# Fitting a nanobody to a plasmid stabilization protein

A helix rich in alanine and glycine is hard to grip: its small side chains offer little to enclose and no polar groups to pair with. Such a helix, flanked by larger nonpolar residues and a few charges, formed much of this site on a plasmid stabilization protein from the FCB group of bacteria. The binder was a nanobody, a single antibody domain with three variable loops, CDR1 to CDR3.

Target sequence (possibly one domain of the protein): MKTTFNRYFLKDLGKLTSAAVKAEVAGVIIAVEQATSLAAIANLKKLKGYKTAYRIRVGDFRIGLVVENGNVEFVRIANRKDIYKLFP

Starting nanobody: QVQLVESGGGSAQPGGSLRLSCAVSGSYFSRLVLGWFRQAPGKQRELVARIGPDGSSTNYADSVKGRFTISRDNGWNTVYLQSNSLKPEDSAVYYCNVAFALETILLSFEYWGQGTQVTVSS

A model of the two together, with the target as the first chain:
């Protein structure tokens, strides 16, 4: 699927220090790029009350996504305790 | 998570050969830059060989050119170092290394194996 990266997602990435978390995030990005549909994306959940907002679980972290018109935008990544303050 | 398991180290005579292997876990092995480094006692860790994701982008240290060959098998998620014409100065701990970068988003990481000893008798 077509992918784009929000400026805030790039800032969030810069704060990650764990090689293990970075490797899992890289795996998610590659999987989304290669996916032919949302159904092919592991650990993806649609957020209740939102038309286009989704999240992916990555260990203790969550990635916020916006999916519109066949484009997946990576919007935020944060610890599961903090993601709800930042995304959507 | 990426895990690295090296094997194939041991003892050799001068002029002999060893084949080092590194099994790499992970579903995106074909996207990784793979390498071998070595460290002799009292010396800095040095690059020996590196191979890009497509298997054609190889780099070698001058000290091993023509003697060592790096290769990768994406089917078995394994990187190899064929080490021929071994010399006593090749004696070191050899480390498998994995690197990844998505430069457009400044995401990068690196992993190191635990190392495998190569000893070439003097």
């Amino acid at each position: 699927m077509k992918t784009t990266f929000n400026r805030y997602f790039l800032k969030d990435l810069g704060k990650l220090t764990s090689a293990a978390v970075k490797a899992e995030v890289a795996g998610v990005i590659i999987a989304v790029e290669q996916a032919t549909s949302l159904a092919a994306i592991a650990n993806l959940k649609k957020l209740k009350g939102y038309k286009t907002a989704y999240r992916i679980r990555v260990g203790d972290f969550r990635i916020g996504l916006v999916v519109e018109n066949g484009n997946v935008e990576f919007v935020r990544i944060a610890n599961r305790k903090d993601i709800y303050k930042l995304f959507p | 998570q990426v895990q690295l398991v090296e094997s194939g180290g041991g003892s050799a005579q001068p002029g002999g050969s060893l084949r080092l292997s590194c099994a790499v876990s992970g579903s995106y092995f074909s996207r990784l830059v793979l390498g071998w480094f070595r460290q002799a006692p009292g010396k800095q860790r040095e690059l020996v060989a590196r191979i890009g994701p497509d298997g054609s982008s190889t780099n070698y240290a001058d000290s091993v050119k023509g003697r060592f060959t790096i290769s990768r098998d994406n089917g078995w998620n394994t990187v190899y170092l064929q080490s021929n014409s071994l010399k006593p100065e090749d004696s070191a701990v050899y480390y498998c290394n994995v690197a990844f970068a998505l430069e457009t988003i400044l995401l990068s990481f690196e992993y190191w194996g635990q190392g495998t000893q190569v000893t070439v008798s003097s």

Every structure was predicted, and every binding outcome was computed from those modelled interfaces rather than measured. Numbering runs sequentially along each chain, not by an antibody scheme. Swapped residues always belong to the binder, and the starting design was the first running best.

## Trial 1: Phe109 to Trp and Tyr111 to Asp

In CDR3, Phe109 lay against the target's Ala19, Lys22 and Ala23, while Tyr111 touched Ala19 and hydrogen-bonded to the backbone of Ala19 and Ala20. The double swap was disfavored by the calculation, and no reliable complex emerged. Trp may have been too bulky, or Asp too short and charged to replace a ring.

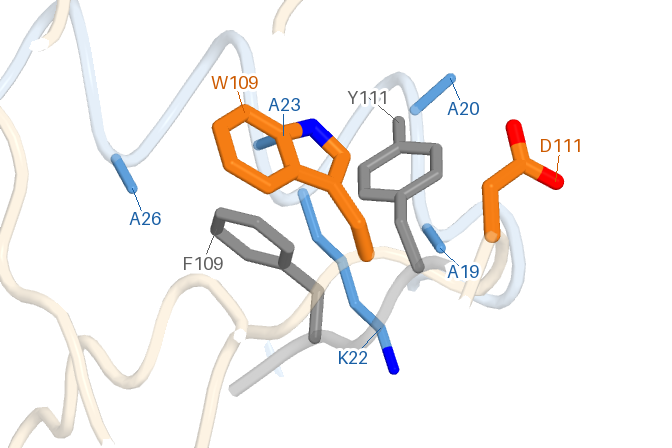
Phe109 to Trp and Tyr111 to Asp near the target's Ala19, Ala20, Lys22 and Ala23, with old side chains gray, new ones orange and target residues blue. Here and below, any dashes link polar atoms that lie close in one sampled model; the text follows the consensus of the predictions, so the two can differ.

## Trial 2: Arg31 to His and Leu107 to Ala

Arg31 in CDR1 rested on the target's Ile30, and Leu107 in CDR3 met Leu13, Lys22 and Ala26. This variant was predicted to bind worse. Its placement was uncertain; Ala probably left a nonpolar gap, though His could also have contributed.

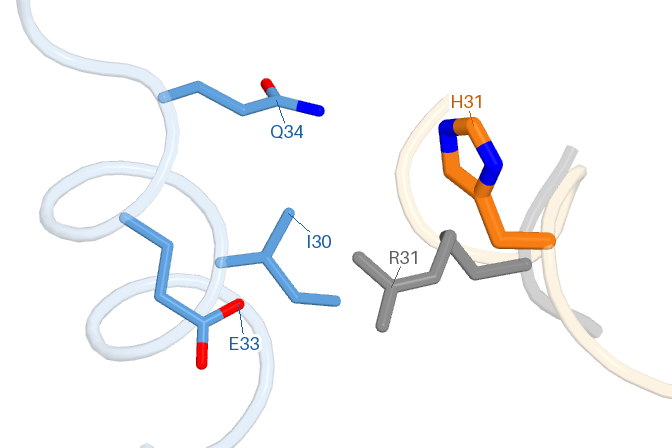
Arg31 to His, overlaid on the earlier pose, near the target's Ile30, Glu33 and Gln34.

## Trial 3: Ile105 to Pro

Ile105 in CDR3 sat against a hydrophobic patch formed by the target's Phe5, Leu10 and Leu13. The calculation disfavored proline and found no dependable pose. Proline restricts the backbone and lacks an amide hydrogen, so it may have distorted the loop.

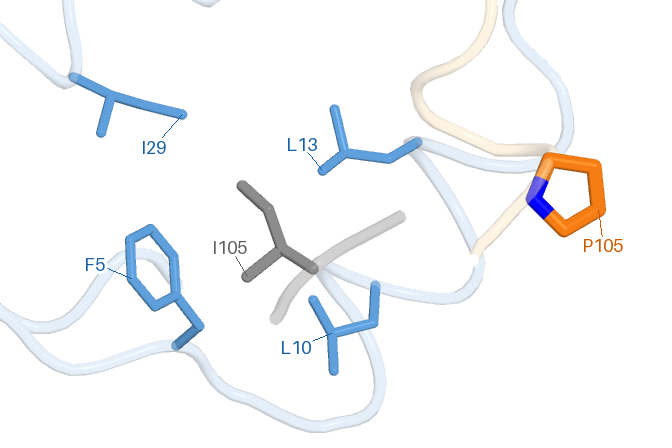
Ile105 to Pro, overlaid on the earlier pose, near the target's Phe5, Leu10 and Leu13.

## Trial 4: Tyr28 to Gln and Ile105 to Tyr

Tyr28 in CDR1 covered the target's Ala23, Gly27 and Ile30 and hydrogen-bonded to the Ala23 backbone; Ile105 occupied the hydrophobic patch. Predicted binding worsened, and the model could not place the nanobody confidently. Gln gave up a flat face for the helix, while Tyr may have crowded the patch; either could have been responsible.

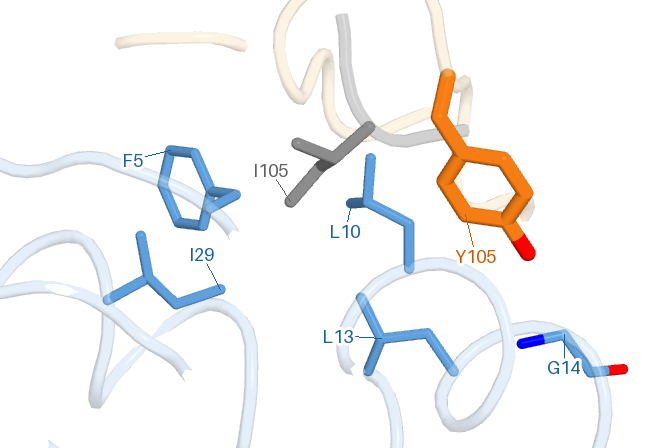
Ile105 to Tyr near the target's Phe5, Leu10 and Leu13.

## Trial 5: Phe100 to Tyr

Phe100 in CDR3 leaned on the target's Ala26 and Ile30. Adding a hydroxyl was disfavored by the calculation, leaving no trustworthy pose. The polar group may have lacked room or a hydrogen-bond partner in these nonpolar surroundings.

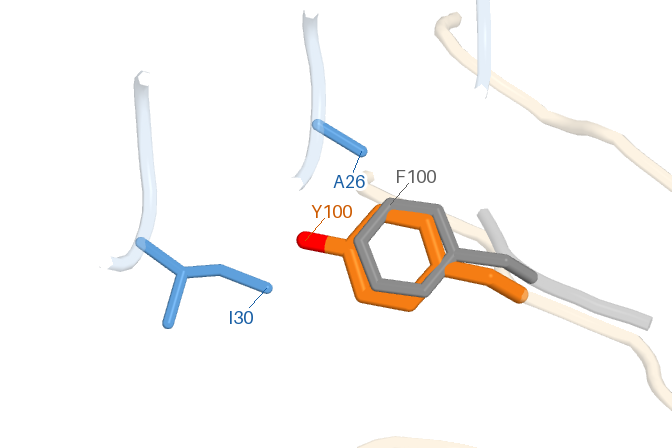
Phe100 to Tyr beside the target's Ala26 and Ile30.

## Trial 6: Tyr28 to Arg

This time Tyr28, with its ring over the target's Gly27 and its hydrogen bond to Ala23, was swapped alone. The variant was predicted to bind worse and had no settled placement. Glycine leaves the helix backbone exposed, and a rigid ring probably covered that spot better than a flexible, charged chain.

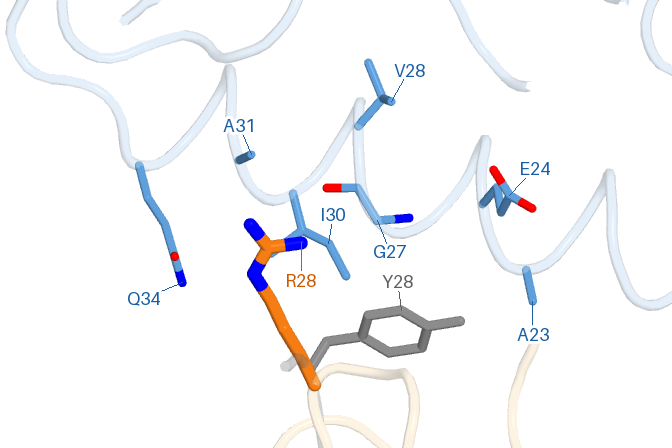
Tyr28 to Arg, overlaid on the earlier pose, near the target's Ala23, Gly27 and Ile30.

## Trial 7: Tyr28 to Lys and Tyr111 to Trp

Both tyrosines hydrogen-bonded to the target's backbone, Tyr28 at Ala23 and Tyr111 at Ala19 and Ala20. The calculation disfavored the pair and produced no convincing complex. Losing either hydroxyl might have mattered, but the effects could not be separated.

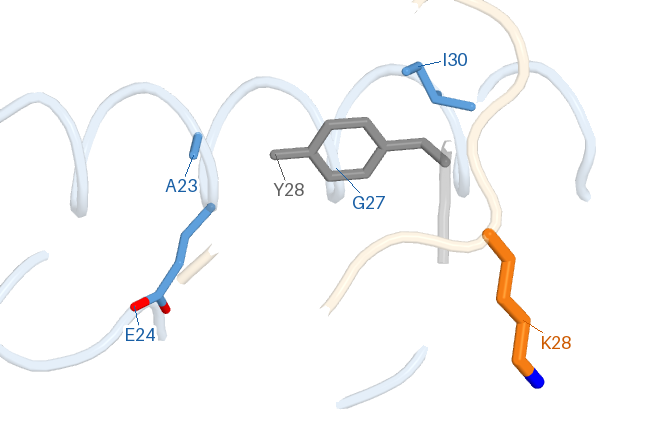
Tyr28 to Lys, overlaid on the earlier pose, near the target's Ala23, Gly27 and Ile30.

## Trial 8: Ser108 to Arg

Ser108 in CDR3 only grazed the target's Lys22. With Arg, the nanobody was predicted to bind better and became the running best. Arg108 also just brushed Lys22, so the contacts did not explain the gain.

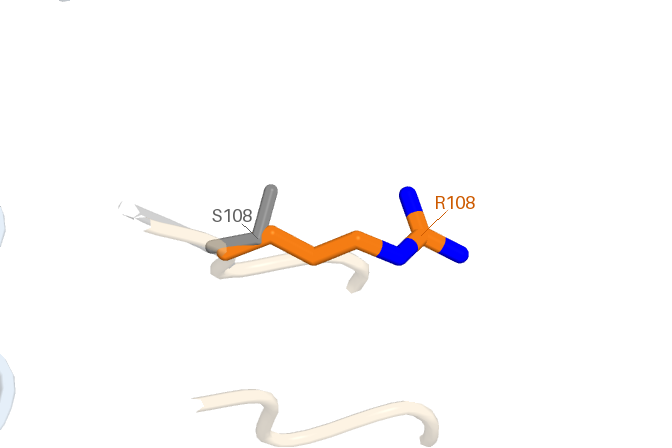
Ser108 to Arg, with no target residue close enough to draw.

## Trial 9: Leu106 to Gly

Leu106 in CDR3 had no lasting contact with the target. The swap was strongly disfavored by the calculation, and the pose became unreliable. Glycine allows more backbone motion, which may have unsettled this version of the loop.

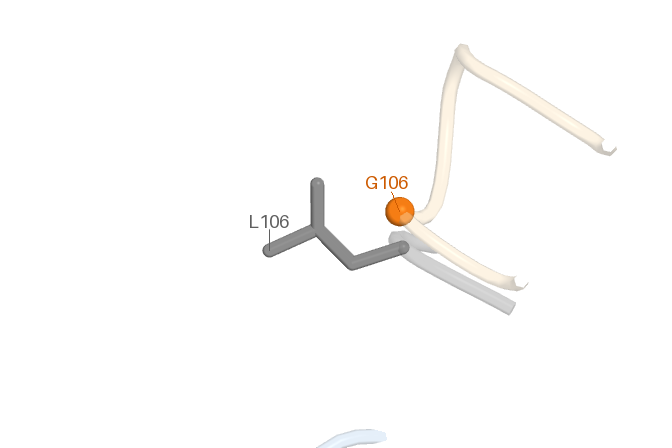
Leu106 to Gly, with no target residue near enough to show.

## Trial 10: Thr104 to Arg

Thr104 in CDR3 made no consistent contact with the target. The calculation favored Arg, which joined Arg108 in the running best. Arg104 lay against the target's Phe5 and formed a salt bridge with Glu33. Its length probably let it do both, pairing a nonpolar stem with a positive tip.

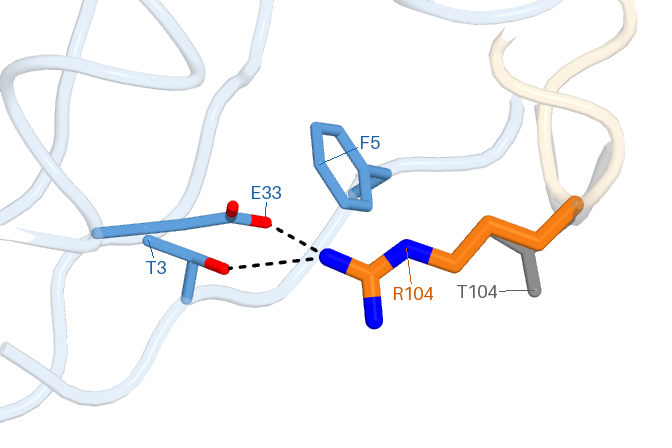
Thr104 to Arg near the target's Thr3, Phe5 and Glu33.

## Trial 11: Ile105 to Val and Leu106 to Gly

Ile105 touched the target's Phe5, Leu10 and Leu13, while Leu106 had no regular partner. Together the swaps were predicted to bind better, and both were carried forward.

Val105 kept all three contacts, and Gly106 stayed clear of the target. Arg104 gained a hydrogen bond to the backbone of the target's Thr3, and Leu107 reached Val25. Gly106 had been disfavored in trial 9, so its effect apparently depended on its neighbors: with Arg104 and Val105 present, flexibility may have helped the loop settle. Neither swap could be credited alone.

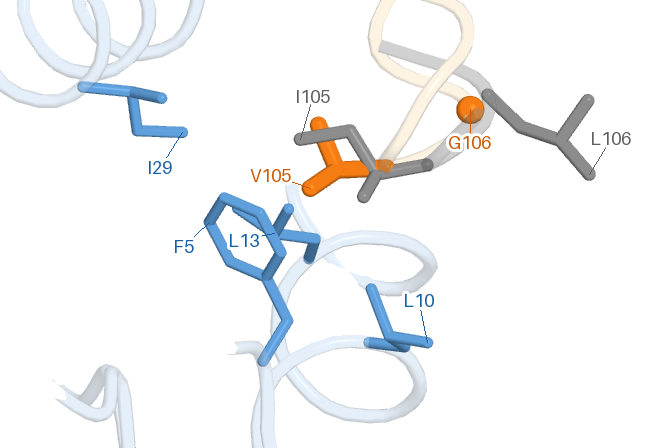
Ile105 to Val and Leu106 to Gly near the target's Phe5, Leu10 and Leu13.

## Trial 12: Ser30 to Arg and Glu110 to Ala

Ser30 in CDR1 had no persistent target contact, and Glu110 in CDR3 skimmed the target's Ala19. The pair was predicted to bind worse and was dropped. Neither new residue engaged the target, and Arg104 lost a hydrogen bond to Thr3, suggesting an indirect effect on the loop.

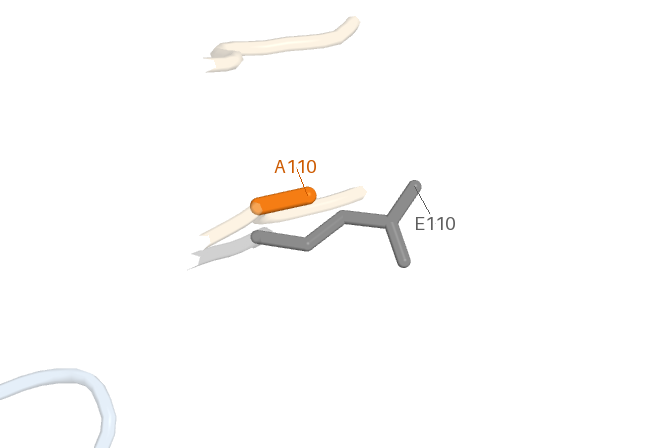
Glu110 to Ala, with no target residue within drawing range.

## Trial 13: Leu102 to Val

Leu102 in CDR3 rested on the target's Ile29. The Val variant was predicted to bind far worse.

Val102 touched Ala26, Ile29 and Ile30, and the binder's Leu107 and Phe109 picked up Leu13 and Ala26, respectively. However, Tyr28 lost its hydrogen bond to Ala23, Leu107 left Val25, and Phe109 left Ala19. The shorter side chain may have shifted the whole interface, at a cost the new contacts did not repay.

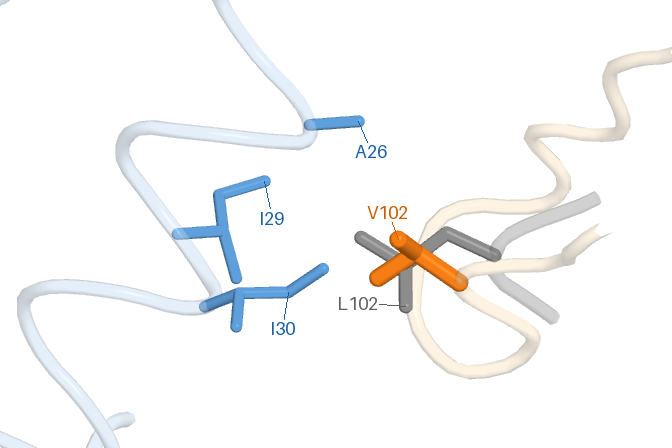
Leu102 to Val beside the target's Ala26, Ile29 and Ile30.

## Trial 14: Tyr28 to Val and Phe109 to Tyr

Tyr28 hydrogen-bonded to the target's Ala23 backbone and covered Gly27 and Ile30; Phe109 met Ala19, Lys22 and Ala23. The calculation heavily disfavored this combination, and no credible pose remained. Val lacked both ring and hydroxyl, making it the likelier cause, though it was not tested alone.

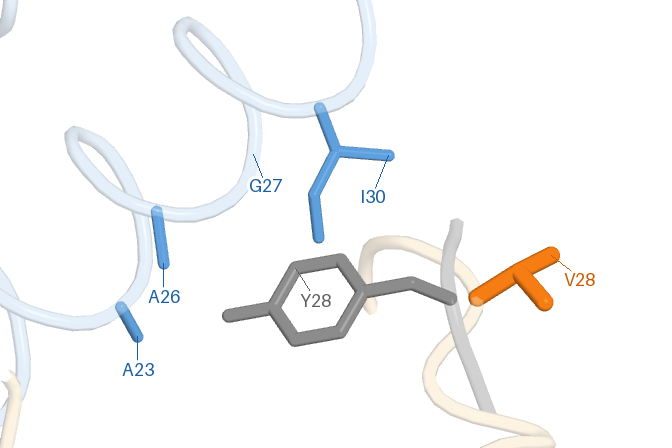
Tyr28 to Val, overlaid on the earlier pose, near the target's Ala23, Gly27 and Ile30.

## Trial 15: Ala99 to Glu and Phe109 to Tyr

Ala99 in CDR3 had no stable target contact, while Phe109 lay on the target's Ala19, Lys22 and Ala23. Predicted binding improved, and both swaps entered the running best.

Tyr109 kept the same partners, Glu99 stayed off the target, and Leu107 lost touch with Val25. These contacts did not account for the gain or assign it to either swap. Still, Tyr109 was tolerated here, pointing further toward Val28 as the trouble in trial 14.

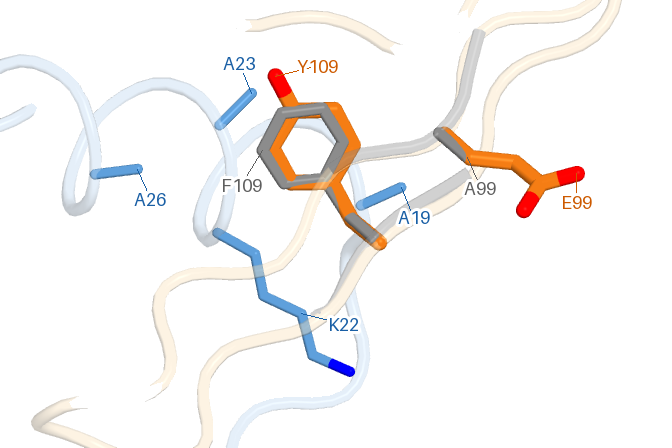
Phe109 to Tyr and Ala99 to Glu, with the target's Ala19, Lys22, Ala23 and Ala26.

## Trial 16: Leu102 to Asn

Leu102 again began against the target's Ile29. Asn was strongly disfavored by the calculation. It scarcely reached Ile29, and although the binder's Phe100 gained contact with Ile30, Tyr109 lost Ala19. Together with the Val result, this suggested that the position needed leucine's shape as well as its nonpolar character.

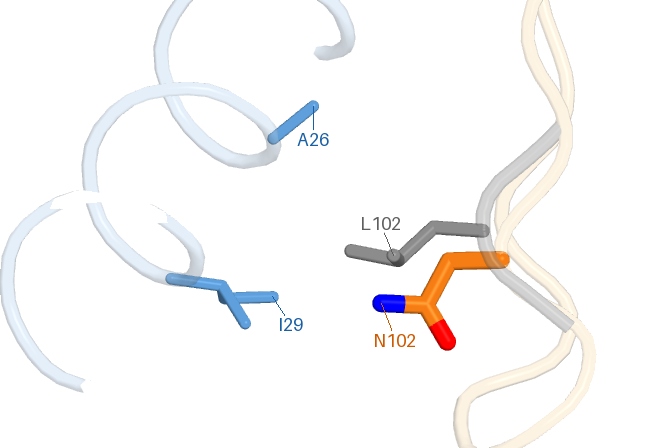
Leu102 to Asn beside the target's Ala26 and Ile29.

## The final design

The best design overall came from trial 15 and was predicted to bind far better than the start, with a confidently modelled interface. It carried Glu99, Arg104, Val105, Gly106, Arg108 and Tyr109, all in CDR3.

Final sequence: QVQLVESGGGSAQPGGSLRLSCAVSGSYFSRLVLGWFRQAPGKQRELVARIGPDGSSTNYADSVKGRFTISRDNGWNTVYLQSNSLKPEDSAVYYCNVEFALERVGLRYEYWGQGTQVTVSS

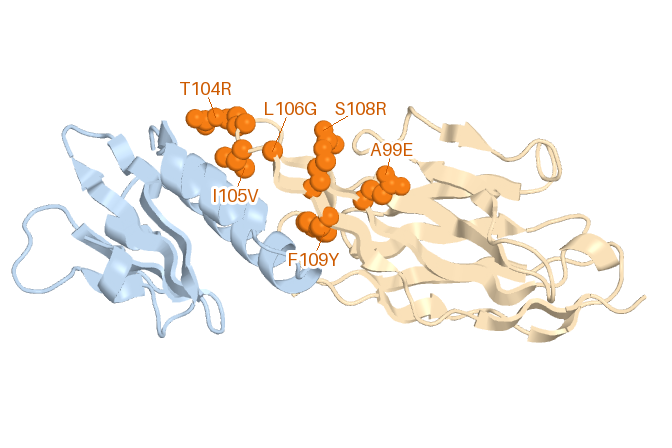
The final complex, with the target pale blue, the binder pale orange and side chains that differ from the start as orange spheres.

## What this target wants from a binder

The predictions favored aromatic rings along the target's helix: Tyr28 over Gly27 and Ile30, Phe100 on Ala26, Tyr or Phe at 109 across Ala19, Lys22 and Ala23, and Tyr111 on Ala19 and Ala20. Tyr28 and Tyr111 also hydrogen-bonded to the backbone, at Ala23 and Ala20, supplying polar contacts that alanine side chains could not.

Beside these rings, the calculation favored aliphatic side chains: Leu102 on the target's Ile29, Val or Ile at 105 on Phe5, Leu10 and Leu13, and Leu107 on Lys22 and Ala26. Arg31 remained on Ile30. At the edge it favored Arg104, which reached Thr3, Phe5 and Glu33, and, for less clear reasons, Arg108, whose backbone hydrogen-bonded to Lys22 in the final model.

The predictions argued against replacing Tyr28, adding a hydroxyl to Phe100, shortening Leu102 or putting proline at 105. Glycine at 106 was favored only alongside Arg104 and Val105, so even a position that never touched the target had to be judged with the rest of its loop.